The starting design is a 63-residue minibinder against the energy transducer TonB from Shewanella. Its single strand pairs with a target strand, flanked by binder helices and loops. All structures are computed, and each verdict on binding is a prediction from a modelled interface, not a measurement.

Target sequence: MKLPLLVGGLLLLAGCQTSDNATATKPDPNQIKYVDLTREDTKDLLEKYWVISKRVEPRYNIEAAKKGLSGCVTTTVGIGSDGSLVGYKVTDSFPQGLFDQQAIASLQQWHWQATEANVDKVPVLTQVTLVFLLADRAHNMAEVEQHCNITPPAKS

Starting design: QDEFDEDFEEILRMIRKIMRRIKDKGNVYVFVISPKQLRKALKNGEDFEVDEDITKLLAEEEQ

Here is the predicted structure of the unmutated complex.
Amino acid sequence: MKLPLLVGGLLLLAGCQTSDNATATKPDPNQIKYVDLTREDTKDLLEKYWVISKRVEPRYNIEAAKKGLSGCVTTTVGIGSDGSLVGYKVTDSFPQGLFDQQAIASLQQWHWQATEANVDKVPVLTQVTLVFLLADRAHNMAEVEQHCNITPPAKS
Amino acid sequence: QDEFDEDFEEILRMIRKIMRRIKDKGNVYVFVISPKQLRKALKNGEDFEVDEDITKLLAEEEQ
């Protein structure tokens, strides 16, 4: 079941007020102290803090599909205390740049919900990898397996 | 060589093996395009929606 994309009235001021003459002590979003969960051995800790509550599937790049290309994008993502994506940085992509925009457009619409154990709604940094596979024969499957850290299929 | 169903099932079996290993690494989401959806998308010539997330399906089946 596909969800229809509802365009809400936007007119939300983006609070981009950089009048820095003030000596107010309000927290700056860039100074949020994140719990760093970007290491491979901390994957279970993410689920102790945040779980996905909304996921928007990415679109597949038609030019990649025409060329039979699969690939992946790894993005460092900041989950803010409201469960939204507050920042991102693509840290790896293969083929370089090919799927970045589709991955980012998807991730910007994702939402996480704090678990019951995360009463304080602690912001976190995590890495998310999106893998794009053609189920038929991708022309670059060997490179995708190597670069995207996908275990090679067993051959007998 | 015209074993269309066997080739597709072998590809799915390979993807499931990959997904089990990725599941242990966490925060990896795999989006697979079926051959039928690929052919339809190539006719339309535009970026297109991926199929269901196999990671989600595998997690639901094994939990």
């Amino acid at each position: 079941m596909k969800l229809p994309l509802l365009v809400g009235g936007l007119l939300l001021l983006a609070g981009c007020q950089t009048s820095d003459n003030a000596t107010a002590t309000k927290p700056d979003p860039n100074q949020i102290k994140y719990v760093d969960l970007t290491r491979e051995d901390t994957k279970d800790l993410l689920e102790k803090y945040w779980v996905i509550s909304k996921r928007v599937e990415p679109r597949y790049n038609i030019e990649a599909a025409k060329k039979g290309l699969s690939g992946c994008v790894t993005t460092t993502v900041g989950i803010g205390s409201d469960g939204s994506l507050v920042g991102y940085k693509v840290t790896d992509s293969f083929p370089q740049g090919l799927f970045d925009q589709q991955a980012i457009a998807s991730l910007q619409q994702w939402h996480w919900q704090a678990t019951e154990a995360n009463v304080d709604k602690v912001p976190v940094l995590t890495q998310v990898t999106l893998v794009f596979l053609l189920a038929d024969r991708a022309h670059n499957m060997a490179e995708v397996e190597q670069h995207c850290n996908i275990t090679p299929p067993a051959k007998s | 060589q015209d074993e269309f169903d066997e080739d597709f099932e072998e590809i799915l079996r390979m993807i499931r093996k990959i997904m089990r290993r990725i599941k242990d690494k966490g925060n990896v989401y795999v989006f697979v395009i079926s051959p039928k959806q690929l052919r339809k998308a190539l006719k339309n010539g535009e970026d297109f929606e991926v199929d269901e997330d196999i990671t989600k399906l595998l997690a639901e089946e094994e939990q």

Binder Asn27, Tyr29, Phe31 and Ile33 form backbone hydrogen bonds along target Thr129 to Ala135. The binder's first helix meets target Ala135 and Ile150, while its second helix and the following loop lie against target Arg59 to Lys66. Each mutant alters the working design, the best binder so far.

## Mutant 1

In Tyr29Pro/Asp51Leu, the original tyrosine pairs with the target strand and lies against target Ile52, Arg55, Trp110, Val128 and Leu130; Asp51 has no stable contact. The pair seems strongly unfavorable to predicted binding. No reliable complex emerges. Proline lacks both the aromatic ring and the backbone NH needed for pairing, making it the likelier cause.

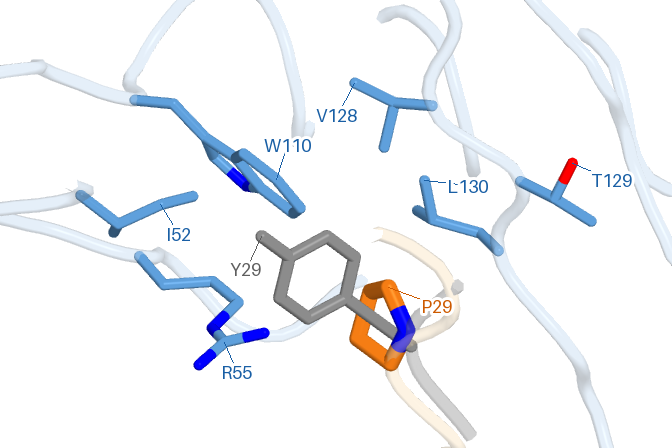
Tyr29Pro near target Ile52, Arg55 and Trp110, with the old side chain gray, the new one orange and target residues blue. Only one of the repeated predictions is pictured each time, with dashes for its possible hydrogen bonds; the text goes by what most predictions agree on, which may be fewer bonds.

## Mutant 2

Ile33Leu changes a strand residue resting on target Tyr60 and Leu134. Carrying it, the binder is predicted to bind less well than the working design. Leucine keeps those contacts, but binder Leu42 loses target Ala65, and binder Phe48 loses its packing with target Tyr60 and Ile62. The altered branching may unsettle these neighbors.

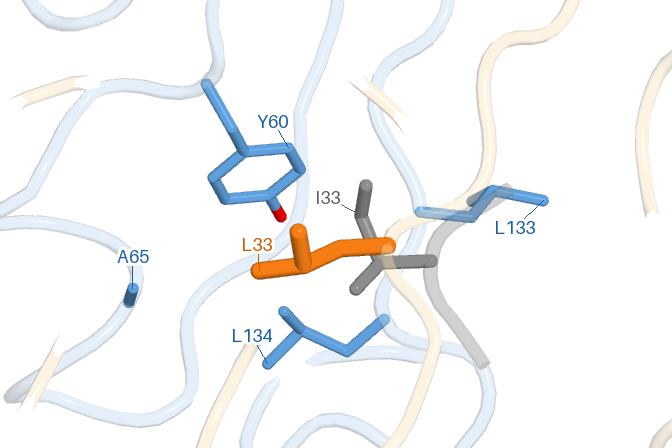
Ile33Leu beside target Tyr60 and Leu134.

## Mutant 3

Val30Thr/Phe31Tyr/Glu46Tyr replaces a valine on target Val131 and Leu133, a phenylalanine on target Glu57, Pro58 and Leu130, and a glutamate grazing target Ile62. This variant loses much of its predicted affinity. Its placement becomes uncertain. Threonine's hydroxyl may suit the nonpolar patch poorly, though the three effects cannot be separated.

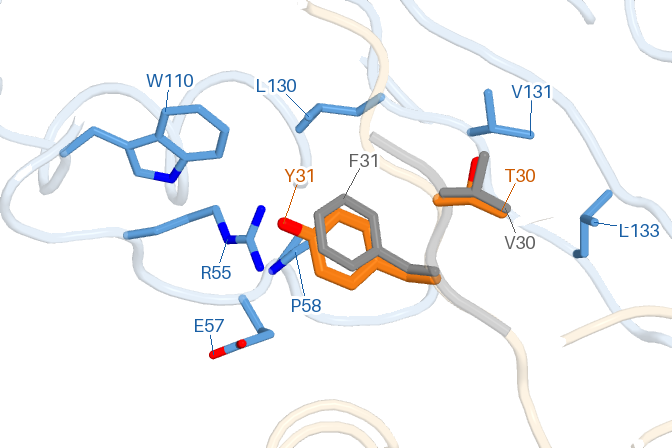
Phe31Tyr and Val30Thr near target Pro58, Leu130, Val131 and Leu133.

## Mutant 4

Ile11Arg/Asn27Tyr/Asp47Trp alters Ile11, on target Ala135, and two hydrogen-bonding residues: Asn27 reaches target Thr126 and Gln127, and Asp47 target Arg59, Ile62 and Gln102. The predicted binding outlook is strongly negative. No dependable pose results, plausibly because large rings cannot reproduce the bonds of short polar side chains.

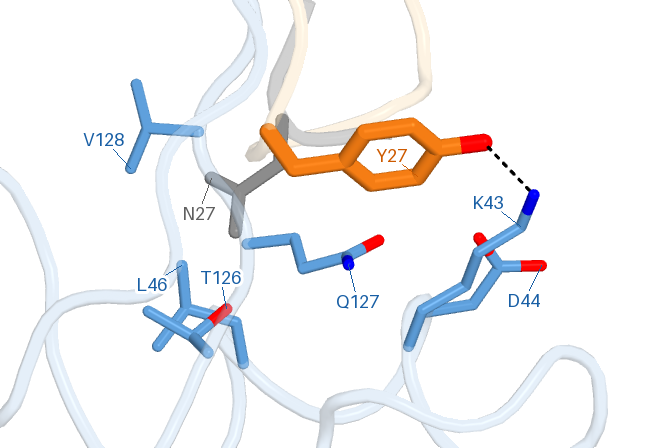
Asn27Tyr near target Thr126, Gln127 and Val128.

## Mutant 5

Phe31Arg/Leu38Ala replaces the ring against target Pro58 and Leu130 and the leucine against target Ala65. The modelled interface is far worse than the working design's. The binder finds no clear position. Losing two hydrophobic side chains, while adding positive charge near target Arg55, could explain this.

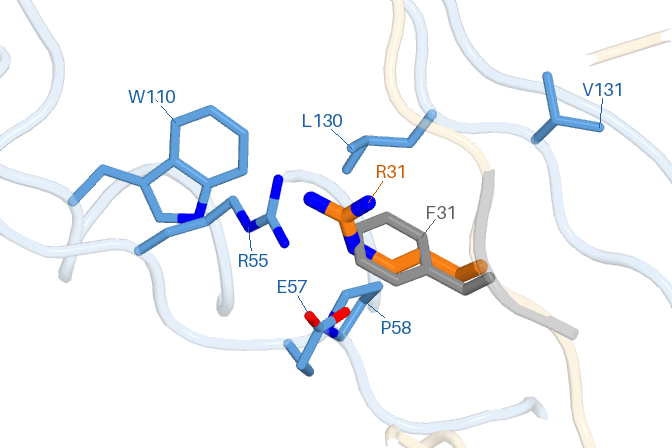
Phe31Arg near target Arg55, Glu57, Pro58 and Leu130.

## Mutant 6

In Ala41Asn/Leu42Ser/Lys56His, the original alanine brushes target Ile62, the leucine covers target Ala65 and Lys66, and the lysine lies near the like charge of target Arg55. The predicted consequence is that binding worsens. Ser42 only skims target Ile62, and Asn41 and His56 make no stable contact. Lost leucine packing may outweigh both the relieved repulsion and new contacts from the binder's first helix.

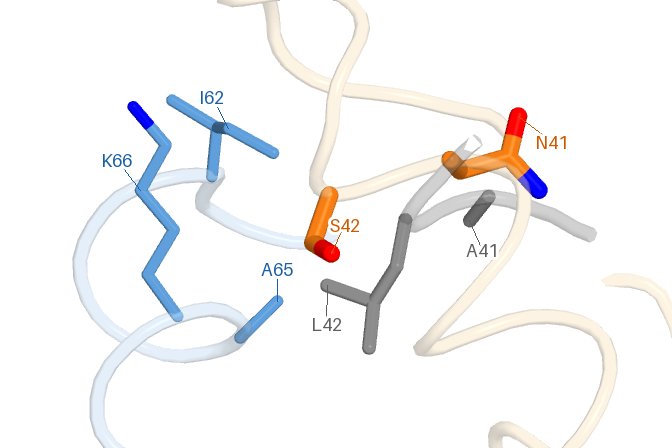
Leu42Ser and Ala41Asn near target Ile62, Ala65 and Lys66.

## Mutant 7

Ile11Glu/Lys25Tyr/Glu46Ala changes the isoleucine on target Ala135 and two marginal contacts, Lys25 near target Glu40, Lys43 and Asn149, and Glu46 near target Ile62. The combination appears unfavorable to predicted binding. Tyr25 gains a hydrogen bond to the backbone of target Asn149, but Glu11 now lies against target Asp136, where two acids may repel.

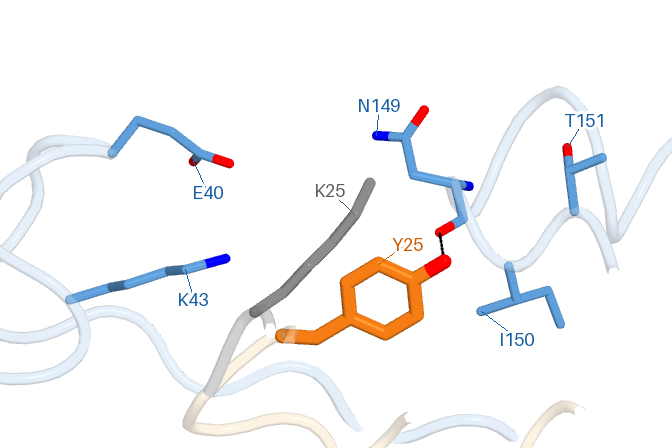
Lys25Tyr near target Glu40, Lys43 and Asn149.

## Mutant 8

Ile22Glu/Leu42Ala/Asp47Tyr affects a light contact with target Ile150, the packing on target Ala65 and Lys66, and the hydrogen bonds around target Ile62 and Gln102. With these mutations, expected binding is severely impaired. No convincing complex forms. As in mutant 4, an aromatic ring replaces binder Asp47, a plausible but unisolated cause.

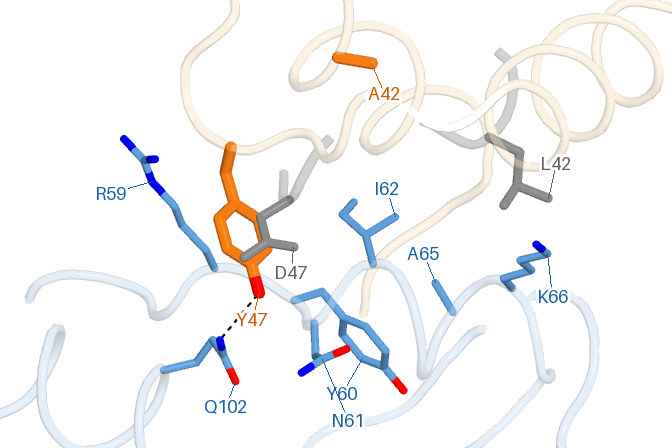
Asp47Tyr and Leu42Ala near target Ile62, Ala65, Lys66 and Gln102.

## Mutant 9

Leu12Met changes a first-helix residue with no lasting target contact. The variant roughly keeps its predicted affinity and is not carried forward. Methionine also stays clear of the target, which probably explains the tolerance, although binder Leu42 loses its contact with target Ala65.

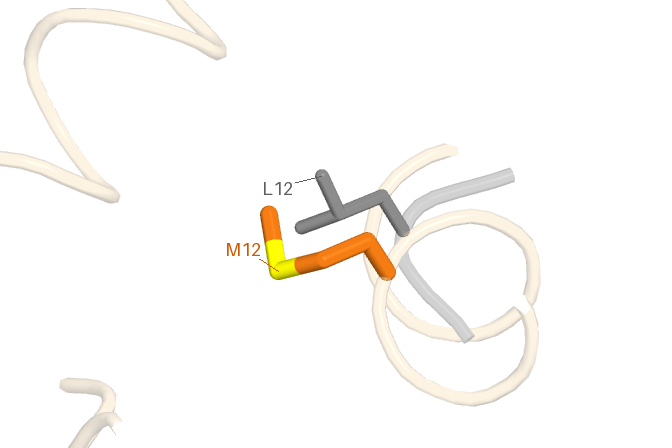
Leu12Met, with no target residue close enough to draw.

## Mutant 10

Asp24Arg/Phe31Tyr changes an aspartate whose backbone bonds to target Lys43 and the ring on target Glu57, Pro58 and Leu130. The binding outlook is predicted to be neutral, and the working design stays. Arg24 loses the bond, while Tyr31 keeps all the phenylalanine's contacts. Either ring appears to fit, so mutant 3 more likely suffers from its other mutations.

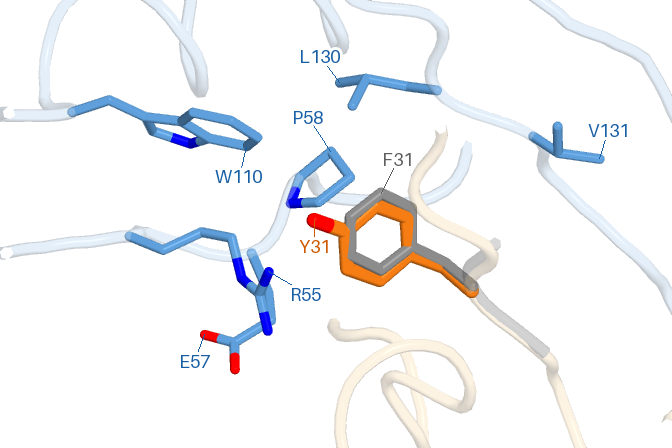
Phe31Tyr beside target Glu57, Pro58 and Leu130.

## Mutant 11

Val28Ile/Leu42Phe/Glu46Tyr enlarges residues touching target Thr129, target Ala65 and Lys66, and, faintly, target Ile62. The computed interface falls far below the working design's. No trustworthy pose remains. Crowding near target Ile62 is possible, and Glu46Tyr also occurs in mutant 3, but neither case isolates it.

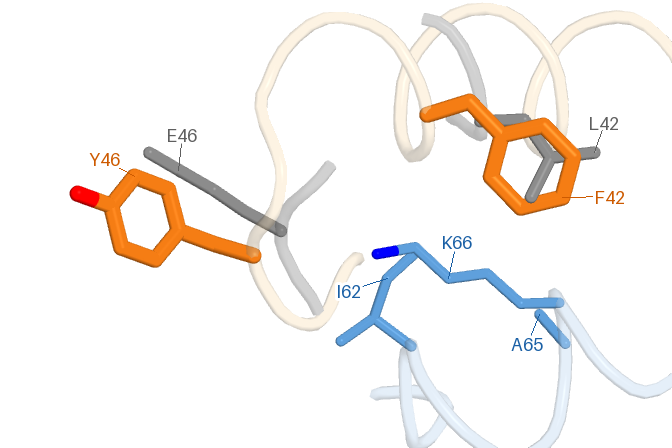
Leu42Phe and Glu46Tyr near target Ile62, Ala65 and Lys66.

## Mutant 12

Ile11His/Phe48Asp replaces the isoleucine on target Ala135 and a ring against target Tyr60, Ile62 and Ala65. In the prediction, binding holds, and the working design is retained. His11 hydrogen-bonds to the backbone of target Leu134 and Asp136 and reaches target Arg137 and Met141. Asp48 keeps only the backbone pairing with target Tyr60. Gain and loss may cancel, or the ring may matter little.

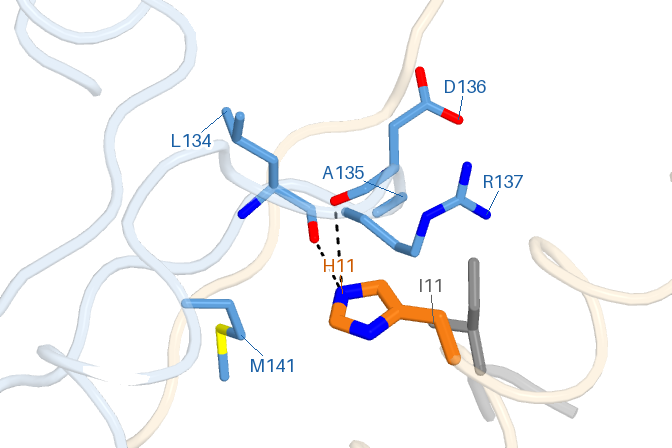
Ile11His near target Leu134, Asp136, Arg137 and Met141.

## Mutant 13

Ile11Gln/Met14Arg changes the same isoleucine and a methionine without a stable target contact. The pair seems favorable to predicted binding and becomes the working design. Arg14 forms a salt bridge with target Glu145 and lies on target Pro152, while Gln11 makes only glancing contacts. Binder Lys17 and Ile18 also gain packing. The new charge pair is the likeliest contributor, though it is not tested alone.

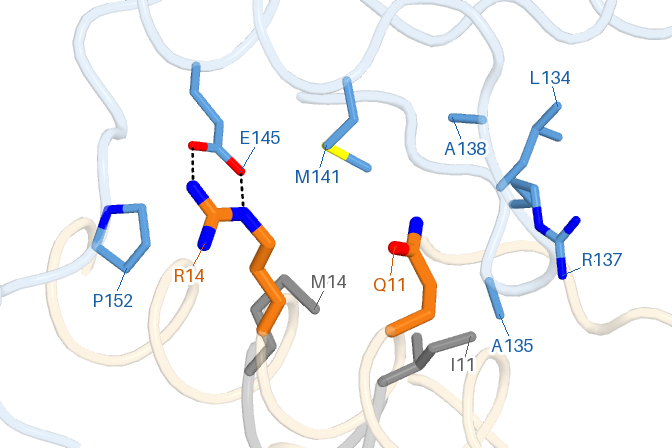
Ile11Gln and Met14Arg near target Ala135, Arg137, Glu145 and Pro152.

## Mutant 14

Lys17Arg changes a residue lying against target Pro152 and Ser156. Carrying it, the binder improves in predicted binding, and the mutation joins the working design. Arg17 hydrogen-bonds to the backbone of target Pro153 and rests on target Lys155, which gains a salt bridge with binder Glu10. Arginine's longer reach and extra donors probably help hold the target's tail.

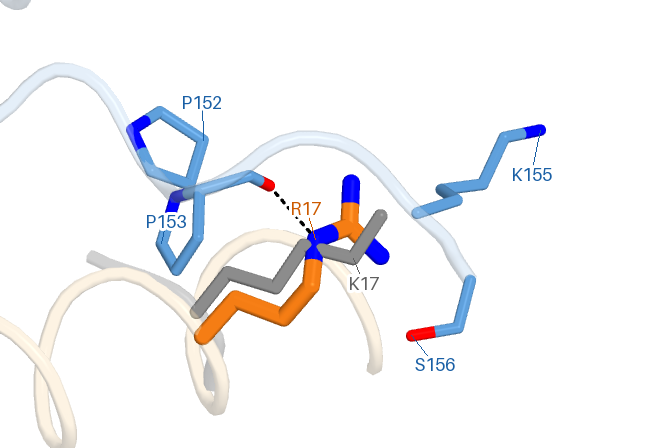
Lys17Arg near target Pro152, Pro153 and Lys155.

## Mutant 15

Tyr29Pro/Leu38Tyr/Val50Ala replaces the strand tyrosine by target Trp110, a leucine on target Ala65 and Leu134, and a valine just reaching target Pro58. The variant is predicted to lose affinity heavily. As in mutant 1, no reliable pose appears, again suggesting that proline disrupts strand pairing.

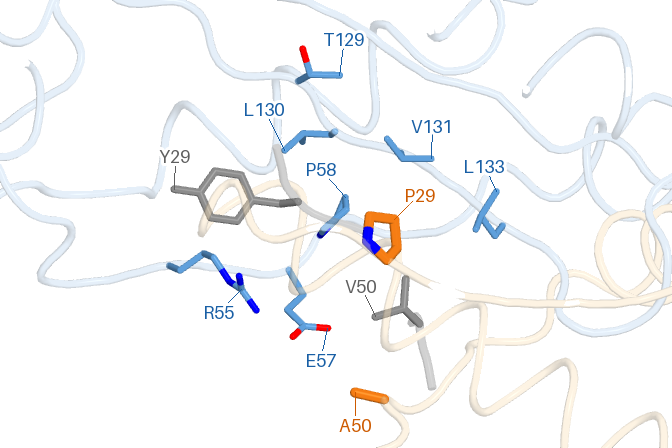
Tyr29Pro and Val50Ala, laid onto the earlier design's pose, near target Arg55, Pro58 and Leu130.

## Mutant 16

Ile15Val/Val32Gly/Phe48Val shrinks Ile15, on target Leu133 and Ala135, Val32, on target Ala135, and Phe48, on target Tyr60, Ile62 and Ala65. The computed outlook for binding is sharply negative. Val15 and Gly32 scarcely reach target Leu133, and Val48 retains only backbone pairing. Since mutant 12 tolerates losing that ring, thinner packing over the target strand and a flexible glycine are likelier causes.

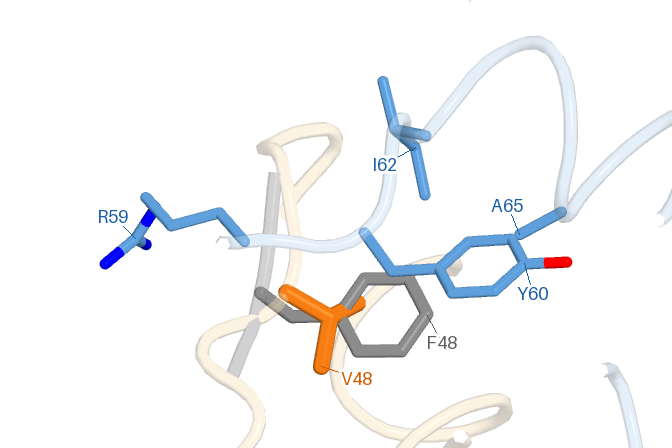
Phe48Val near target Tyr60, Ile62 and Ala65.

## Mutant 17

Phe8Gln/Asn27Gly/Ile33Leu alters a ring on target Ala135 and Asp136, the asparagine bonded to target Thr126 and Gln127, and the isoleucine on target Tyr60 and Leu134. The modelled interface is worse than the working design's. Gln8 still touches target Asp136 and Leu33 keeps its contacts, but Gly27 retains only backbone pairing, and several contacts with the target's tail disappear. The missing asparagine bonds probably add to the cost Ile33Leu shows alone.

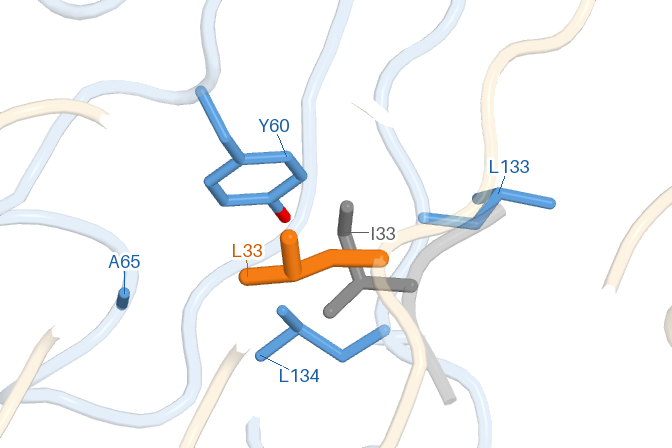
Ile33Leu beside target Tyr60 and Leu134.

## Mutant 18

Phe8Gln/Ile22Leu/Phe48Ala changes the ring on target Ala135 and Asp136, an isoleucine on target Ile150, and the ring on target Tyr60, Ile62 and Ala65. The predicted result is that binding improves, making this the working design. Gln8 hydrogen-bonds to target Asp136, and binder Gln11 gains bonds to target Leu134 and Arg137. Leu22 stays on target Ile150, and Ala48 keeps its backbone pairing. The polar network may explain the gain, but no mutation is isolated.

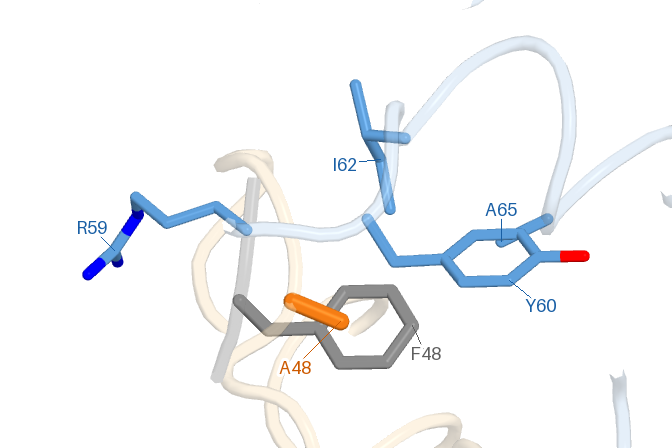
Phe48Ala near target Tyr60, Ile62 and Ala65.

## Mutant 19

Arg21Met replaces a residue hydrogen-bonded to target Asn149 and Thr151. It seems inconsequential for predicted binding and is not adopted. Methionine lies along target Ile150 to Pro153, apparently trading hydrogen bonds for nonpolar packing of similar worth.

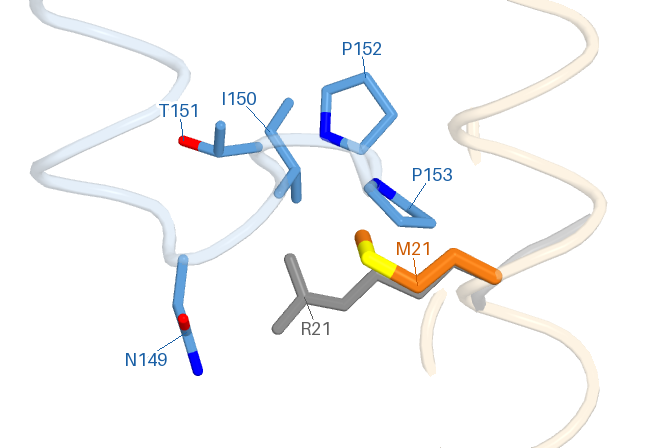
Arg21Met beside target Asn149, Ile150, Thr151, Pro152 and Pro153.

## The final design

Mutant 18 is the best overall, carrying Phe8Gln/Ile11Gln/Met14Arg/Lys17Arg/Ile22Leu/Phe48Ala. It is predicted to bind far better than the starting design, with a confidently modelled interface.

Final sequence: QDEFDEDQEEQLRRIRRIMRRLKDKGNVYVFVISPKQLRKALKNGEDAEVDEDITKLLAEEEQ

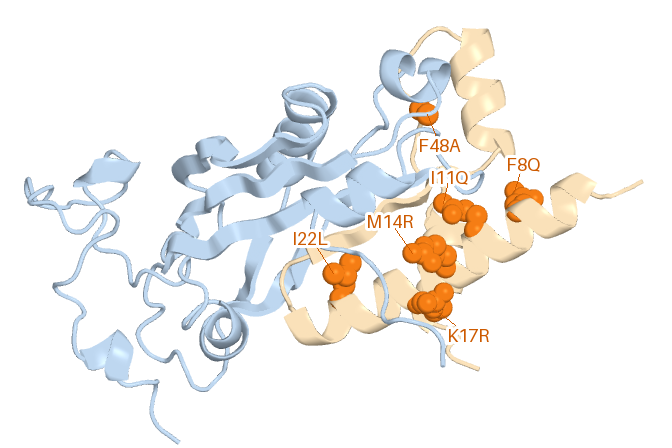
The final complex, with the target pale blue, the binder pale orange and side chains differing from the start as orange spheres.

The predictions favor an intact binder strand paired with target Thr129 to Ala135, with tyrosine at binder position 29, phenylalanine or tyrosine at 31, valines at 30 and 32, and isoleucine rather than leucine at 33. They also favor keeping binder Asn27 and Asp47 for hydrogen bonds, and Ile15, Leu38 and Leu42 for nonpolar packing, although that evidence comes from combined mutations.

The modelled gains center on the binder's first helix: glutamines at 8 and 11 facing target Leu134 to Arg137, arginine at 14 opposite target Glu145, and arginine at 17 reaching target Pro153. Binder position 21 accepts arginine or methionine, and position 48 keeps its backbone pairing without a ring. The predictions argue against proline or glycine in the strand, arginine at 31, bulky aromatics at 27, 46 or 47, and, more tentatively, an acid at 11 beside target Asp136.